# Designing a minibinder against a Rap1a immunity protein domain

A phenylalanine, with its flat, greasy ring, sits between a histidine and a glycine in a loop of our target, a Rap1a immunity protein domain-containing protein from Paremcibacter congregatus. The site also takes in nearby helices and a second loop.

The target, possibly one domain of the full protein: MRILLACMMLLGAAPAEAKTLTVAEALAIEARVKTGHFGAQAEMLALGHYVQGMIEGNMSYYHRLRQDNTPTRFCLPTDPGFSFSMQAFFKIMHERKETERDTSAAEAVLQSFETHYPCQN

The starting binder, 88 residues long: MTLEELKKKVQELIEKVEKLEDEYFVKGSITPEEAKEAIKEIIKGKNAVAEEVNKVWMSGWNEEYENLMKQFAGIDAKLRKVFEDAEQ

This is the structural model for those sequences.
């Protein structure tokens, strides 16, 4: 894929590759904030917007599937306002094996939900 | 922690940064080494407040969260100016 992207750019029409935030990138932002790198707070702001949008989109879709009695990948606790936070997000990022951190942060969250909130058969 | 408590803590950080700027740039009453140590302490306090902000439920503070994080970015910019001068 990445080799093909480079070759396609030489031909003057590269296909757009979807840019996905990785676990490693999210953790790098957290680390830069903690060590006091200037500019890291702007990166953290953008990450907060990303997490908020990702969770809101996923929860909206999840609730639609539940209303329609369609099976879901996970089954969240039934109470008003399933709680999610930046603290929960970073905990999930840190739980990812270091050798698997070049993968999607959003997918890591969903996989964590599958693990911690399995549906009953 | 409530939103109002978080706003107060961020305001306290801003006041510490403004005091640091006054002491370092205006009065010249602290050394570059003292300024760098003050920056480390302010960053430590900022990180503690940021941990509390991270506990807030995402759906309940979307615009206010943005405002707090912009204030953190503003603190960063002011500390950067002091730090870069102190590094000379």
């Amino acid at each position: 894929m990445r080799i093909l992207l480079a070759c396609m750019m030489l031909l003057g029409a590269a296909p757009a590759e979807a840019k996905t935030l990785t676990v490693a990138e999210a953790l790098a932002i957290e680390a830069r904030v903690k060590t006091g790198h200037f500019g890291a707070q702007a990166e953290m702001l953008a990450l907060g917007h990303y997490v908020q949008g990702m969770i809101e989109g996923n929860m909206s879709y999840y609730h639609r599937l539940r209303q329609d009695n369609t099976p879901t990948r996970f089954c969240l606790p039934t109470d008003p306002g399933f709680s999610f936070s930046m603290q929960a997000f970073f905990k999930i990022m840190h739980e990812r094996k270091e050798t698997e951190r070049d993968t999607s942060a959003a997918e890591a969250v969903l996989q964590s939900f599958e693990t911690h909130y399995p549906c009953q058969n | 922690m409530t939103l109002e408590e978080l706003k107060k803590k961020v305001q306290e950080l801003i006041e510490k940064v403004e005091k640091l700027e006054d002491e370092y740039f205006v009065k010249g009453s602290i050394t570059p080494e003292e300024a760098k140590e003050a920056i480390k302490e302010i960053i430590k306090g900022k990180n503690a407040v940021a941990e509390e902000v991270n506990k807030v439920w995402m759906s309940g503070w979307n615009e206010e969260y943005e405002n707090l994080m912009k204030q953190f970015a503003g603190i960063d910019a002011k500390l950067r100016k002091v730090f870069e001068d102190a590094e000379q």

Every structure here is computed, and every effect on binding is a model's assessment of the interface, not a measurement.

That phenylalanine is the target's Phe38. At the outset, the binder's third helix lies against it and against the target's Gln41, Met44 and Leu45, while a binder loop reaches the target's Met86. Each design mutates the baseline, meaning the best binder so far, and is compared with it.

1. As for Trp57Phe, the binder is predicted to end up binding far worse, and it is no longer placed reliably on the target. This loop tryptophan has no steady target contact in the baseline, so the contacts do not explain the loss. Its larger ring may support the loop's shape.

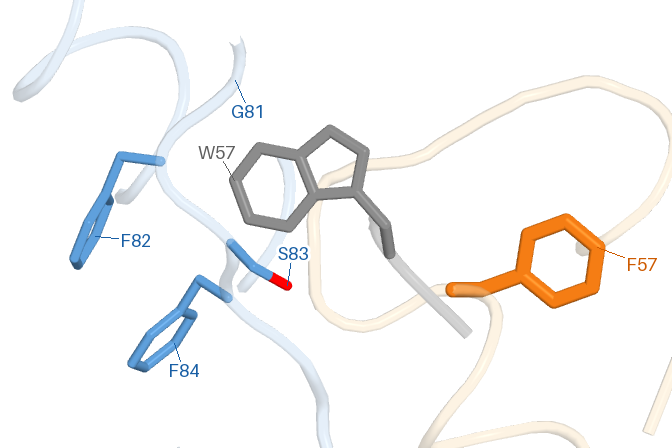
Trp57Phe laid onto the earlier pose near target Ser83 and Phe84, with the old side chain gray, the new one orange and target residues blue. Each close-up shows one of several predicted models, with close polar atoms joined by dashes; the discussion ignores those that don't recur across predictions.

2. If you make Met58Trp + Arg80Leu, predicted binding goes down sharply, leaving no dependable pose. In the baseline, Met58 rests against target Met86 and Arg80 against target Phe38. A rigid tryptophan may not fit where a flexible methionine does, but either mutation could be responsible.

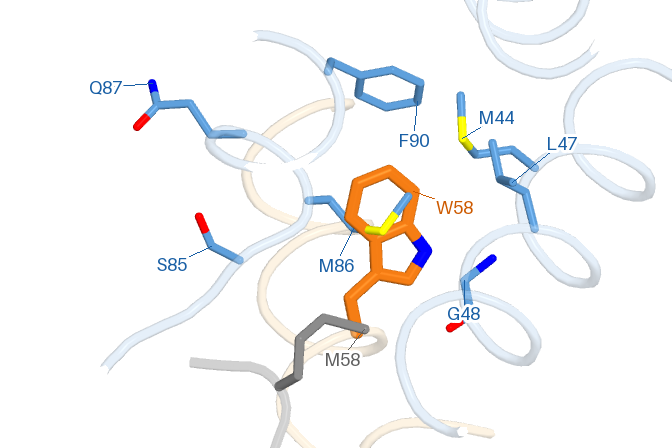
Met58Trp laid onto the earlier pose, near target Met44, Ser85, Met86 and Phe90.

3. The predicted effect of Ala50Ser on binding is positive. Ala50, in the second helix, has no steady target contact. Serine just grazes target Gln41, and the binder's Asn54 gains a hydrogen bond to that same glutamine. A small hydroxyl plausibly suits the neighborhood of a polar amide. This becomes the baseline.

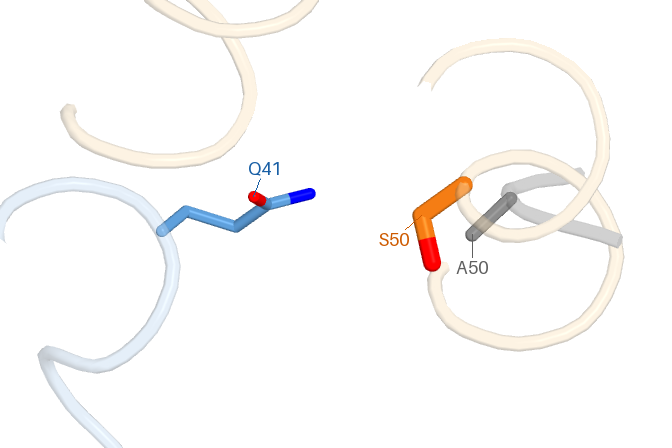
Ala50Ser beside target Gln41, with the old binder laid onto the new pose.

4. The Lys70Ala + Ala73Gln variant is predicted to leave the binder less able to bind. Alanine gives up Lys70's contact with target Leu45, and Gln73 touches target Ala42 but no longer Gln41. The binder shifts, gaining backbone bonds elsewhere but losing the bond from its Asn54 to target Gln41. Glutamine may crowd a close approach, though the two mutations cannot be separated.

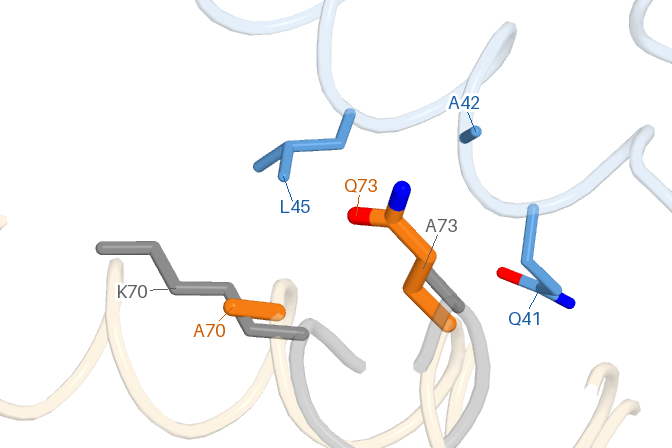
Lys70Ala and Ala73Gln with target Gln41, Ala42 and Leu45.

5. With Lys70Glu, the binder is expected to bind about as well as before. Lysine lies against target Leu45, while glutamate only brushes it. Reversing the charge makes little difference, which suggests that a positive charge is not needed here. The baseline stays.

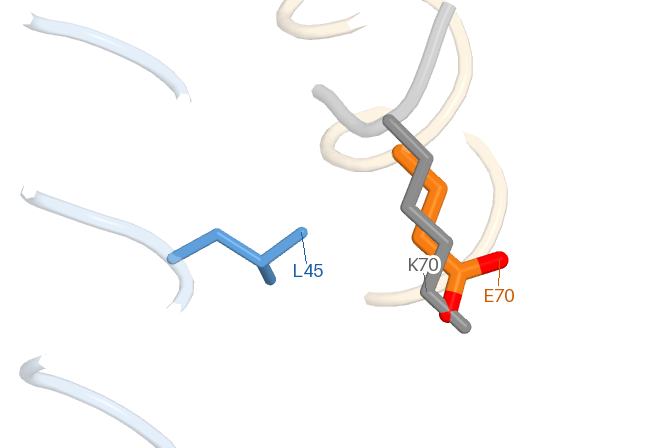
Lys70Glu next to target Leu45.

6. Make Glu66Leu, and predicted binding drops steeply, with the binder's position becoming uncertain. Glu66 makes only light contact with target Leu45 and His49, which hardly accounts for so large a change. One possibility is that the histidine favors an acidic neighbor.

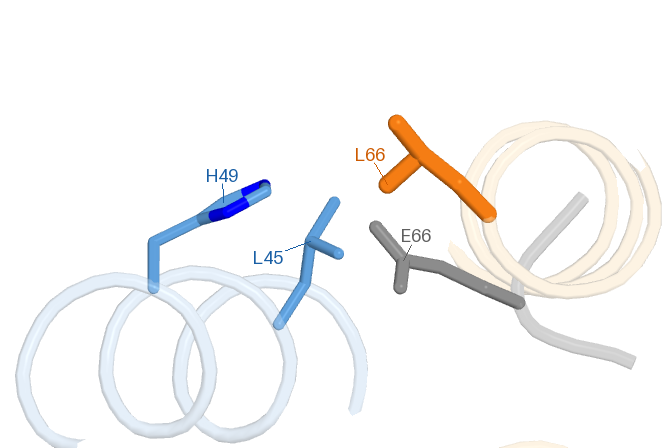
Glu66Leu near target Leu45 and His49.

7. The computed effect of Lys70Glu + Phe72Leu + Arg80Gln is positive. The three positions keep their target partners, Leu45, Gln41 and Phe38 respectively, but the binder shifts. In its second helix, Lys46 now hydrogen-bonds to target Gln41, Asn47 bonds to the backbone of target Val33, and Ile43 moves from target Phe38 to Gly36. Lys70Glu alone was neutral, so the gain probably needs at least one of the other two, whose smaller side chains may let the helices settle differently. All three carry forward.

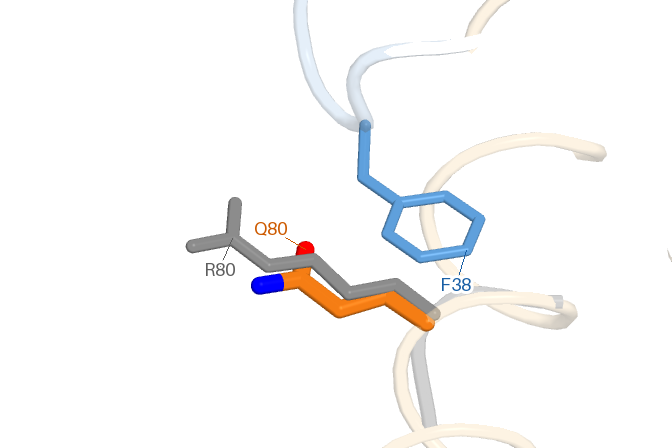
Arg80Gln against target Phe38, with the old binder laid onto the new pose.

8. The Asn47Asp + Met58Leu + Glu66Lys variant is predicted to be far less able to bind. Asn47 hydrogen-bonds to the backbone of target Val33 and Lys34. Aspartate, whose side chain normally cannot donate a hydrogen bond, loses those bonds. Lys66 still touches target His49 but lacks glutamate's bond to it, while Leu58 keeps most of methionine's contacts. The lost polar pairings are plausible causes, though neither is tested alone.

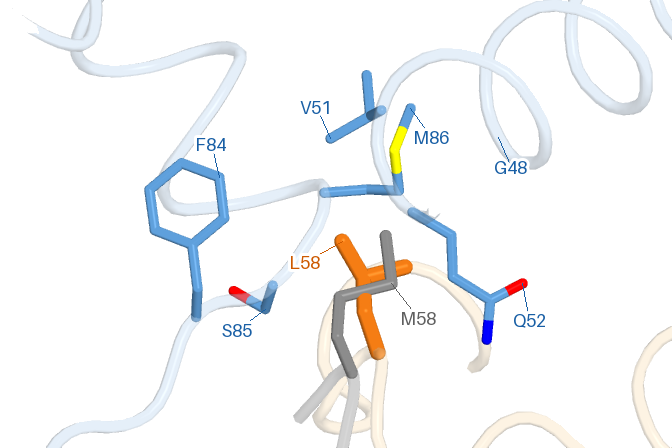
Met58Leu among target Val51, Gln52, Phe84, Ser85 and Met86.

9. As for Ser50Asp + Leu79Ala + Gln80Thr, modelled binding ends up far worse. Ser50 hydrogen-bonds to target Gln41 in the current baseline, whereas aspartate merely touches it. Ala79 loses leucine's contact with target Phe38, and Thr80 only skims the ring. The binder shifts and its Lys46 also loses its bond to target Gln41. Weakening two parts of the interface at once probably explains the fall.

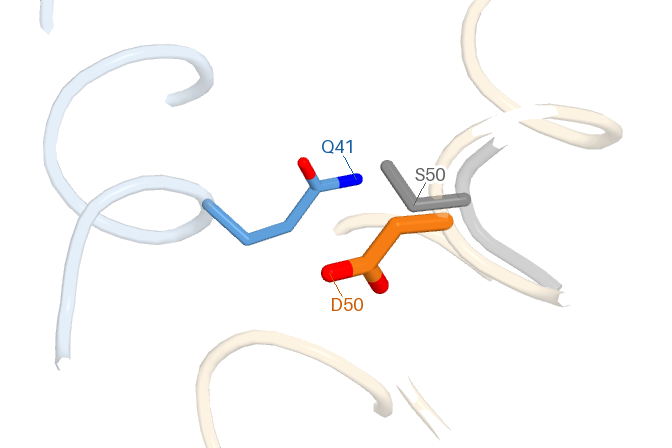
Ser50Asp beside target Gln41, with the old binder laid onto the new pose.

10. If you make Asp76Gln + Phe83His, predicted binding goes down a long way. Asp76 hydrogen-bonds to the backbone of target Gln41, but the longer glutamine bonds to the backbone of target Gly36 instead. Target Phe38 loses steady contact with both position 83 and the binder's Leu79. This design alone cannot say which mutation unsettles the fit around the loop.

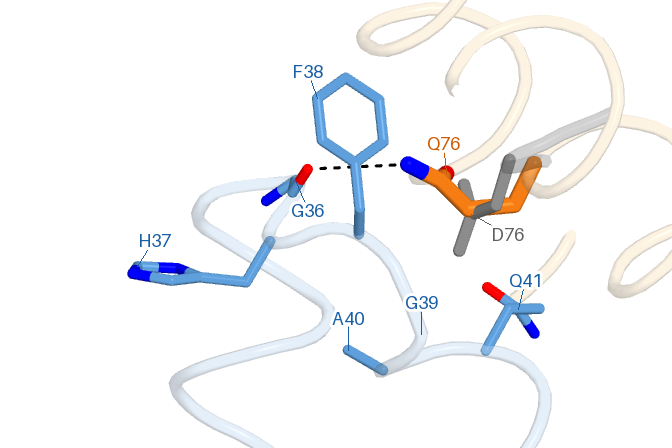
Asp76Gln beside the target stretch from Gly36 to Gln41.

11. The predicted effect of Glu70Asp + Leu72Phe is strongly negative, and no reliable pose emerges. In the baseline, Glu70 touches target Leu45 and Leu72 touches target Gln41. Aspartate is shorter and less comfortable in a helix than glutamate. Phenylalanine served at 72 in earlier baselines but may not suit the shifted arrangement. Both explanations remain guesses.

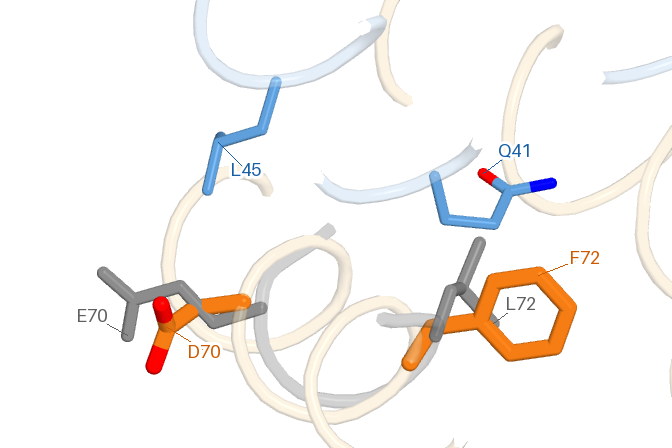
Glu70Asp and Leu72Phe with target Gln41 and Leu45.

12. The Lys55Trp + Ala73Gln + Gln80His variant is expected to be much less able to bind. Lys55 only brushes target Ser85 and Gln87, whereas tryptophan reaches target Leu45, Gly48, His49 and Met86. Positions 73 and 80 keep their partners, but the binder's Asn47 loses its hold on target Val33. Added contact from a big ring is no guarantee of a better interface.

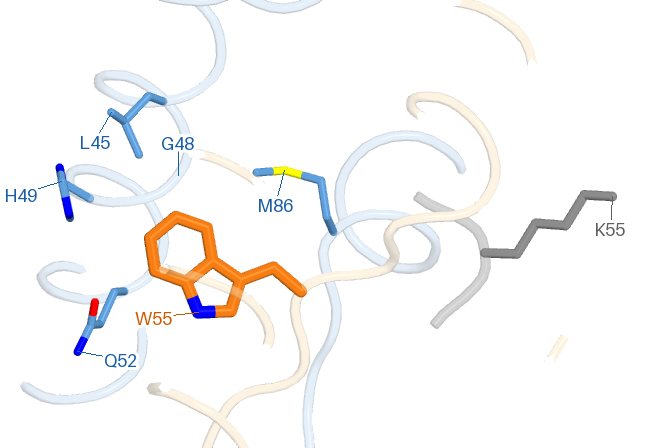
Lys55Trp near target Leu45, Gly48, His49 and Met86, with the old binder laid onto the new pose.

13. With Asp76Gln alone, the binder is predicted to bind far worse and cannot be placed with confidence. This mutation is therefore enough to produce a loss like that of design 10. Aspartate's short, charged side chain seems suited to the backbone of target Gln41 in a way that a longer, neutral amide is not.

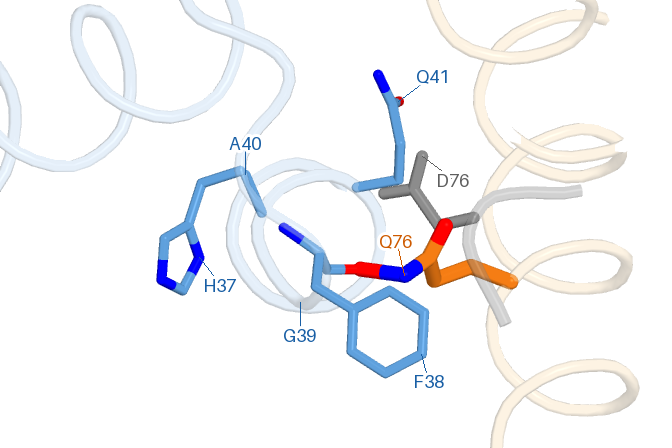
Asp76Gln near target Phe38, Gly39, Ala40 and Gln41.

14. Make Lys46Tyr + Glu66Lys + Phe83Tyr, and computed binding falls steeply. Tyr46 trades lysine's hydrogen bond to target Gln41 for a glancing touch, and Lys66 again fails to bond to target His49. Tyr83 stays against target Phe38. The binder shifts, and its Asn47 leaves target Val33. As in design 8, several polar links disappear together, which may explain the result.

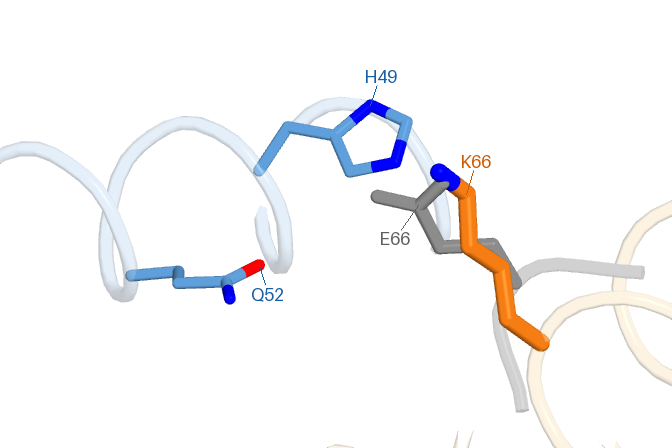
Glu66Lys with target His49 and Gln52.

15. The modelled effect of Ser50Phe + Asn54Val + Phe83Leu is negative. Phe50 swaps serine's hydrogen bond for contact with target Val33, Gln41 and Met44. Asn54 makes backbone bonds with target Met86 and Gln87, but Val54 has no steady contact. Leu83 still touches target Phe38. Since valine has the same backbone groups as asparagine, those bonds are probably lost through the accompanying shift in pose.

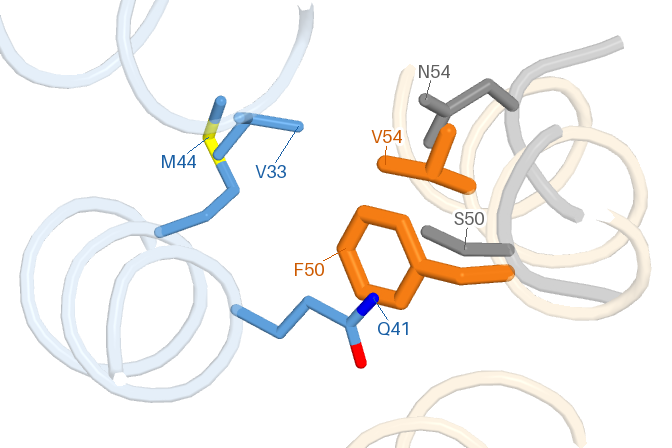
Ser50Phe and Asn54Val with target Val33, Gln41 and Met44, the old binder laid onto the new pose.

16. The Val56Leu + Leu72Ile + Leu79Val variant is predicted to be less able to bind. Position 56 loses its faint contact with target Phe84 and Ser85, while Ile72 and Val79 still meet target Gln41 and Phe38. The binder shifts, however, and its Lys46 and Asn47 lose the bonds gained in design 7. Even swaps among similar greasy side chains seem able to change how the helices sit.

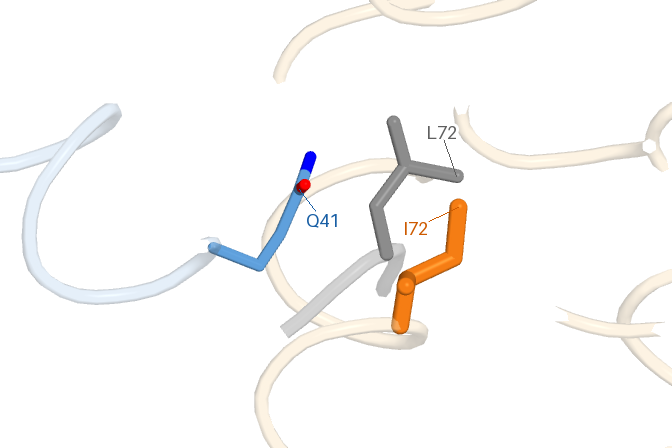
Leu72Ile against target Gln41.

17. As for Thr2Ser + Phe83His, the binder is predicted to end up binding better. Position 2 has no steady target contact before or after. Histidine keeps a ring against target Phe38 while being smaller and more polar. Elsewhere, the binder's Trp57 gains contact with target Phe84 and Ser85, while its Met69 and Glu70 let go of target Met44 and Leu45. Location makes His83 the likelier contributor, but it is not isolated. Both mutations enter the baseline.

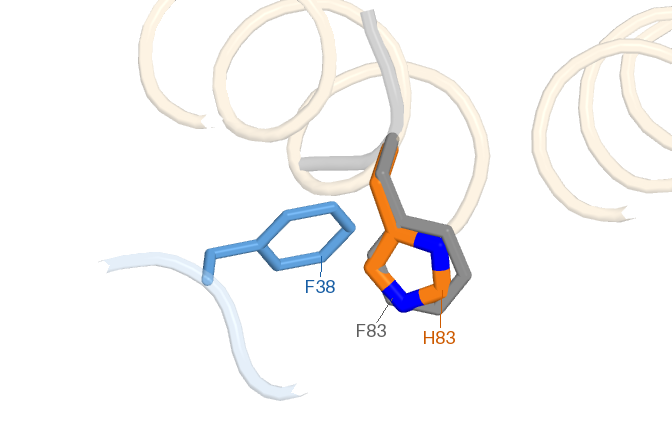
Phe83His against target Phe38.

18. If you make Asp76Asn, predicted binding goes down sharply. Asp76 now hydrogen-bonds to the backbone of target Gly39 and Gln41. Asparagine bonds to the backbone of target Phe38 instead, and the binder's Trp57 moves away from target Ser83 and Phe84. The two side chains are nearly the same size, so the carboxylate itself appears to matter, probably as an acceptor for backbone NH groups.

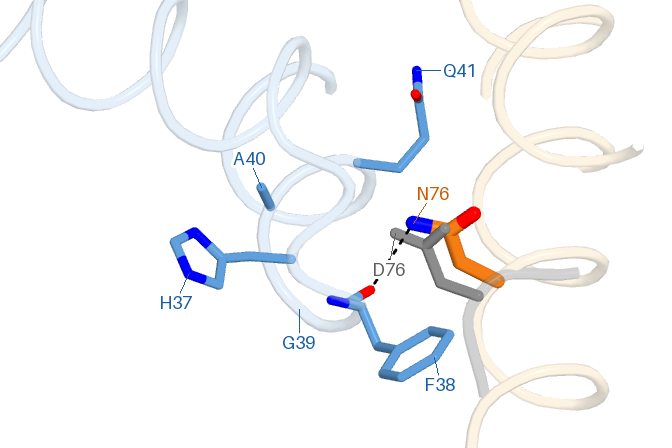
Asp76Asn beside target Phe38, Gly39, Ala40 and Gln41.

19. The predicted effect of Asp76Arg is strongly negative, with no trustworthy pose. Arginine is long and positive, and its side chain donates hydrogen bonds. It is unlikely to replace aspartate against the backbone of target Gly39 and Gln41, consistent with the glutamine and asparagine results.

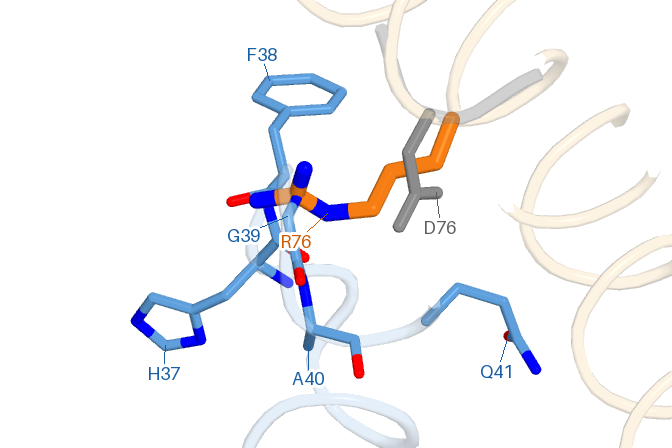
Asp76Arg laid onto the earlier pose, near target Phe38, Gly39, Ala40 and Gln41.

The best binder overall is design 17, which carries Thr2Ser + Ala50Ser + Lys70Glu + Phe72Leu + Arg80Gln + Phe83His. It is predicted to bind far better than the starting binder, and its interface is modelled with confidence.

Its sequence: MSLEELKKKVQELIEKVEKLEDEYFVKGSITPEEAKEAIKEIIKGKNAVSEEVNKVWMSGWNEEYENLMEQLAGIDAKLQKVHEDAEQ

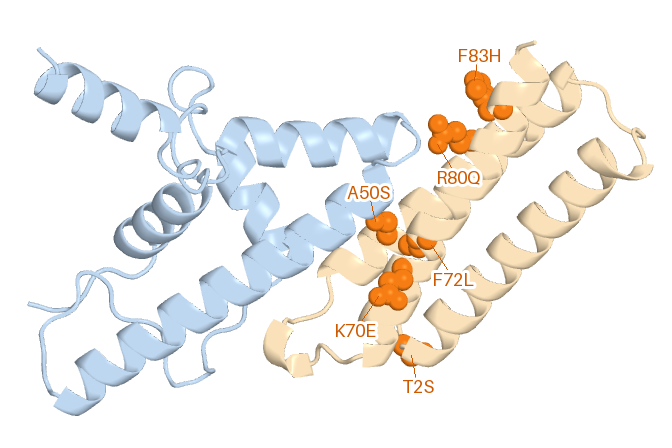
The final complex, with the target pale blue, the binder pale orange and the side chains that differ from the start as orange spheres.

So what does this target want? Most clearly, the predictions favor aspartate at binder position 76, facing the backbone of target Gly39 and Gln41. Glutamine, asparagine and arginine each bring a large predicted loss.

Around target Phe38, they favor side chains big enough to cover the ring: the binder's Ile39, Leu79, Gln80 and His83, not all of them greasy. Target Gln41 is best served by hydrogen bonds from the binder's Lys46 and small Ser50, with Leu72 and Ala73 close by. The favored binder also uses Asn47 to bond to the backbone of target Val33 and Lys34, and Glu66 to bond to target His49. Along the target stretch from Ser83 to Gln87, it offers the backbone of Asn54, the large ring of Trp57 and the flexible Met58, which also reaches target Val51, Gln52 and Ile55.

The predictions argue against replacing Asp76, shrinking Trp57 or putting leucine at 66. More tentatively, because these mutations came in combinations, they also disfavor lysine at 66, added bulk at 50, 55, 58 or 73, and shorter side chains at 79.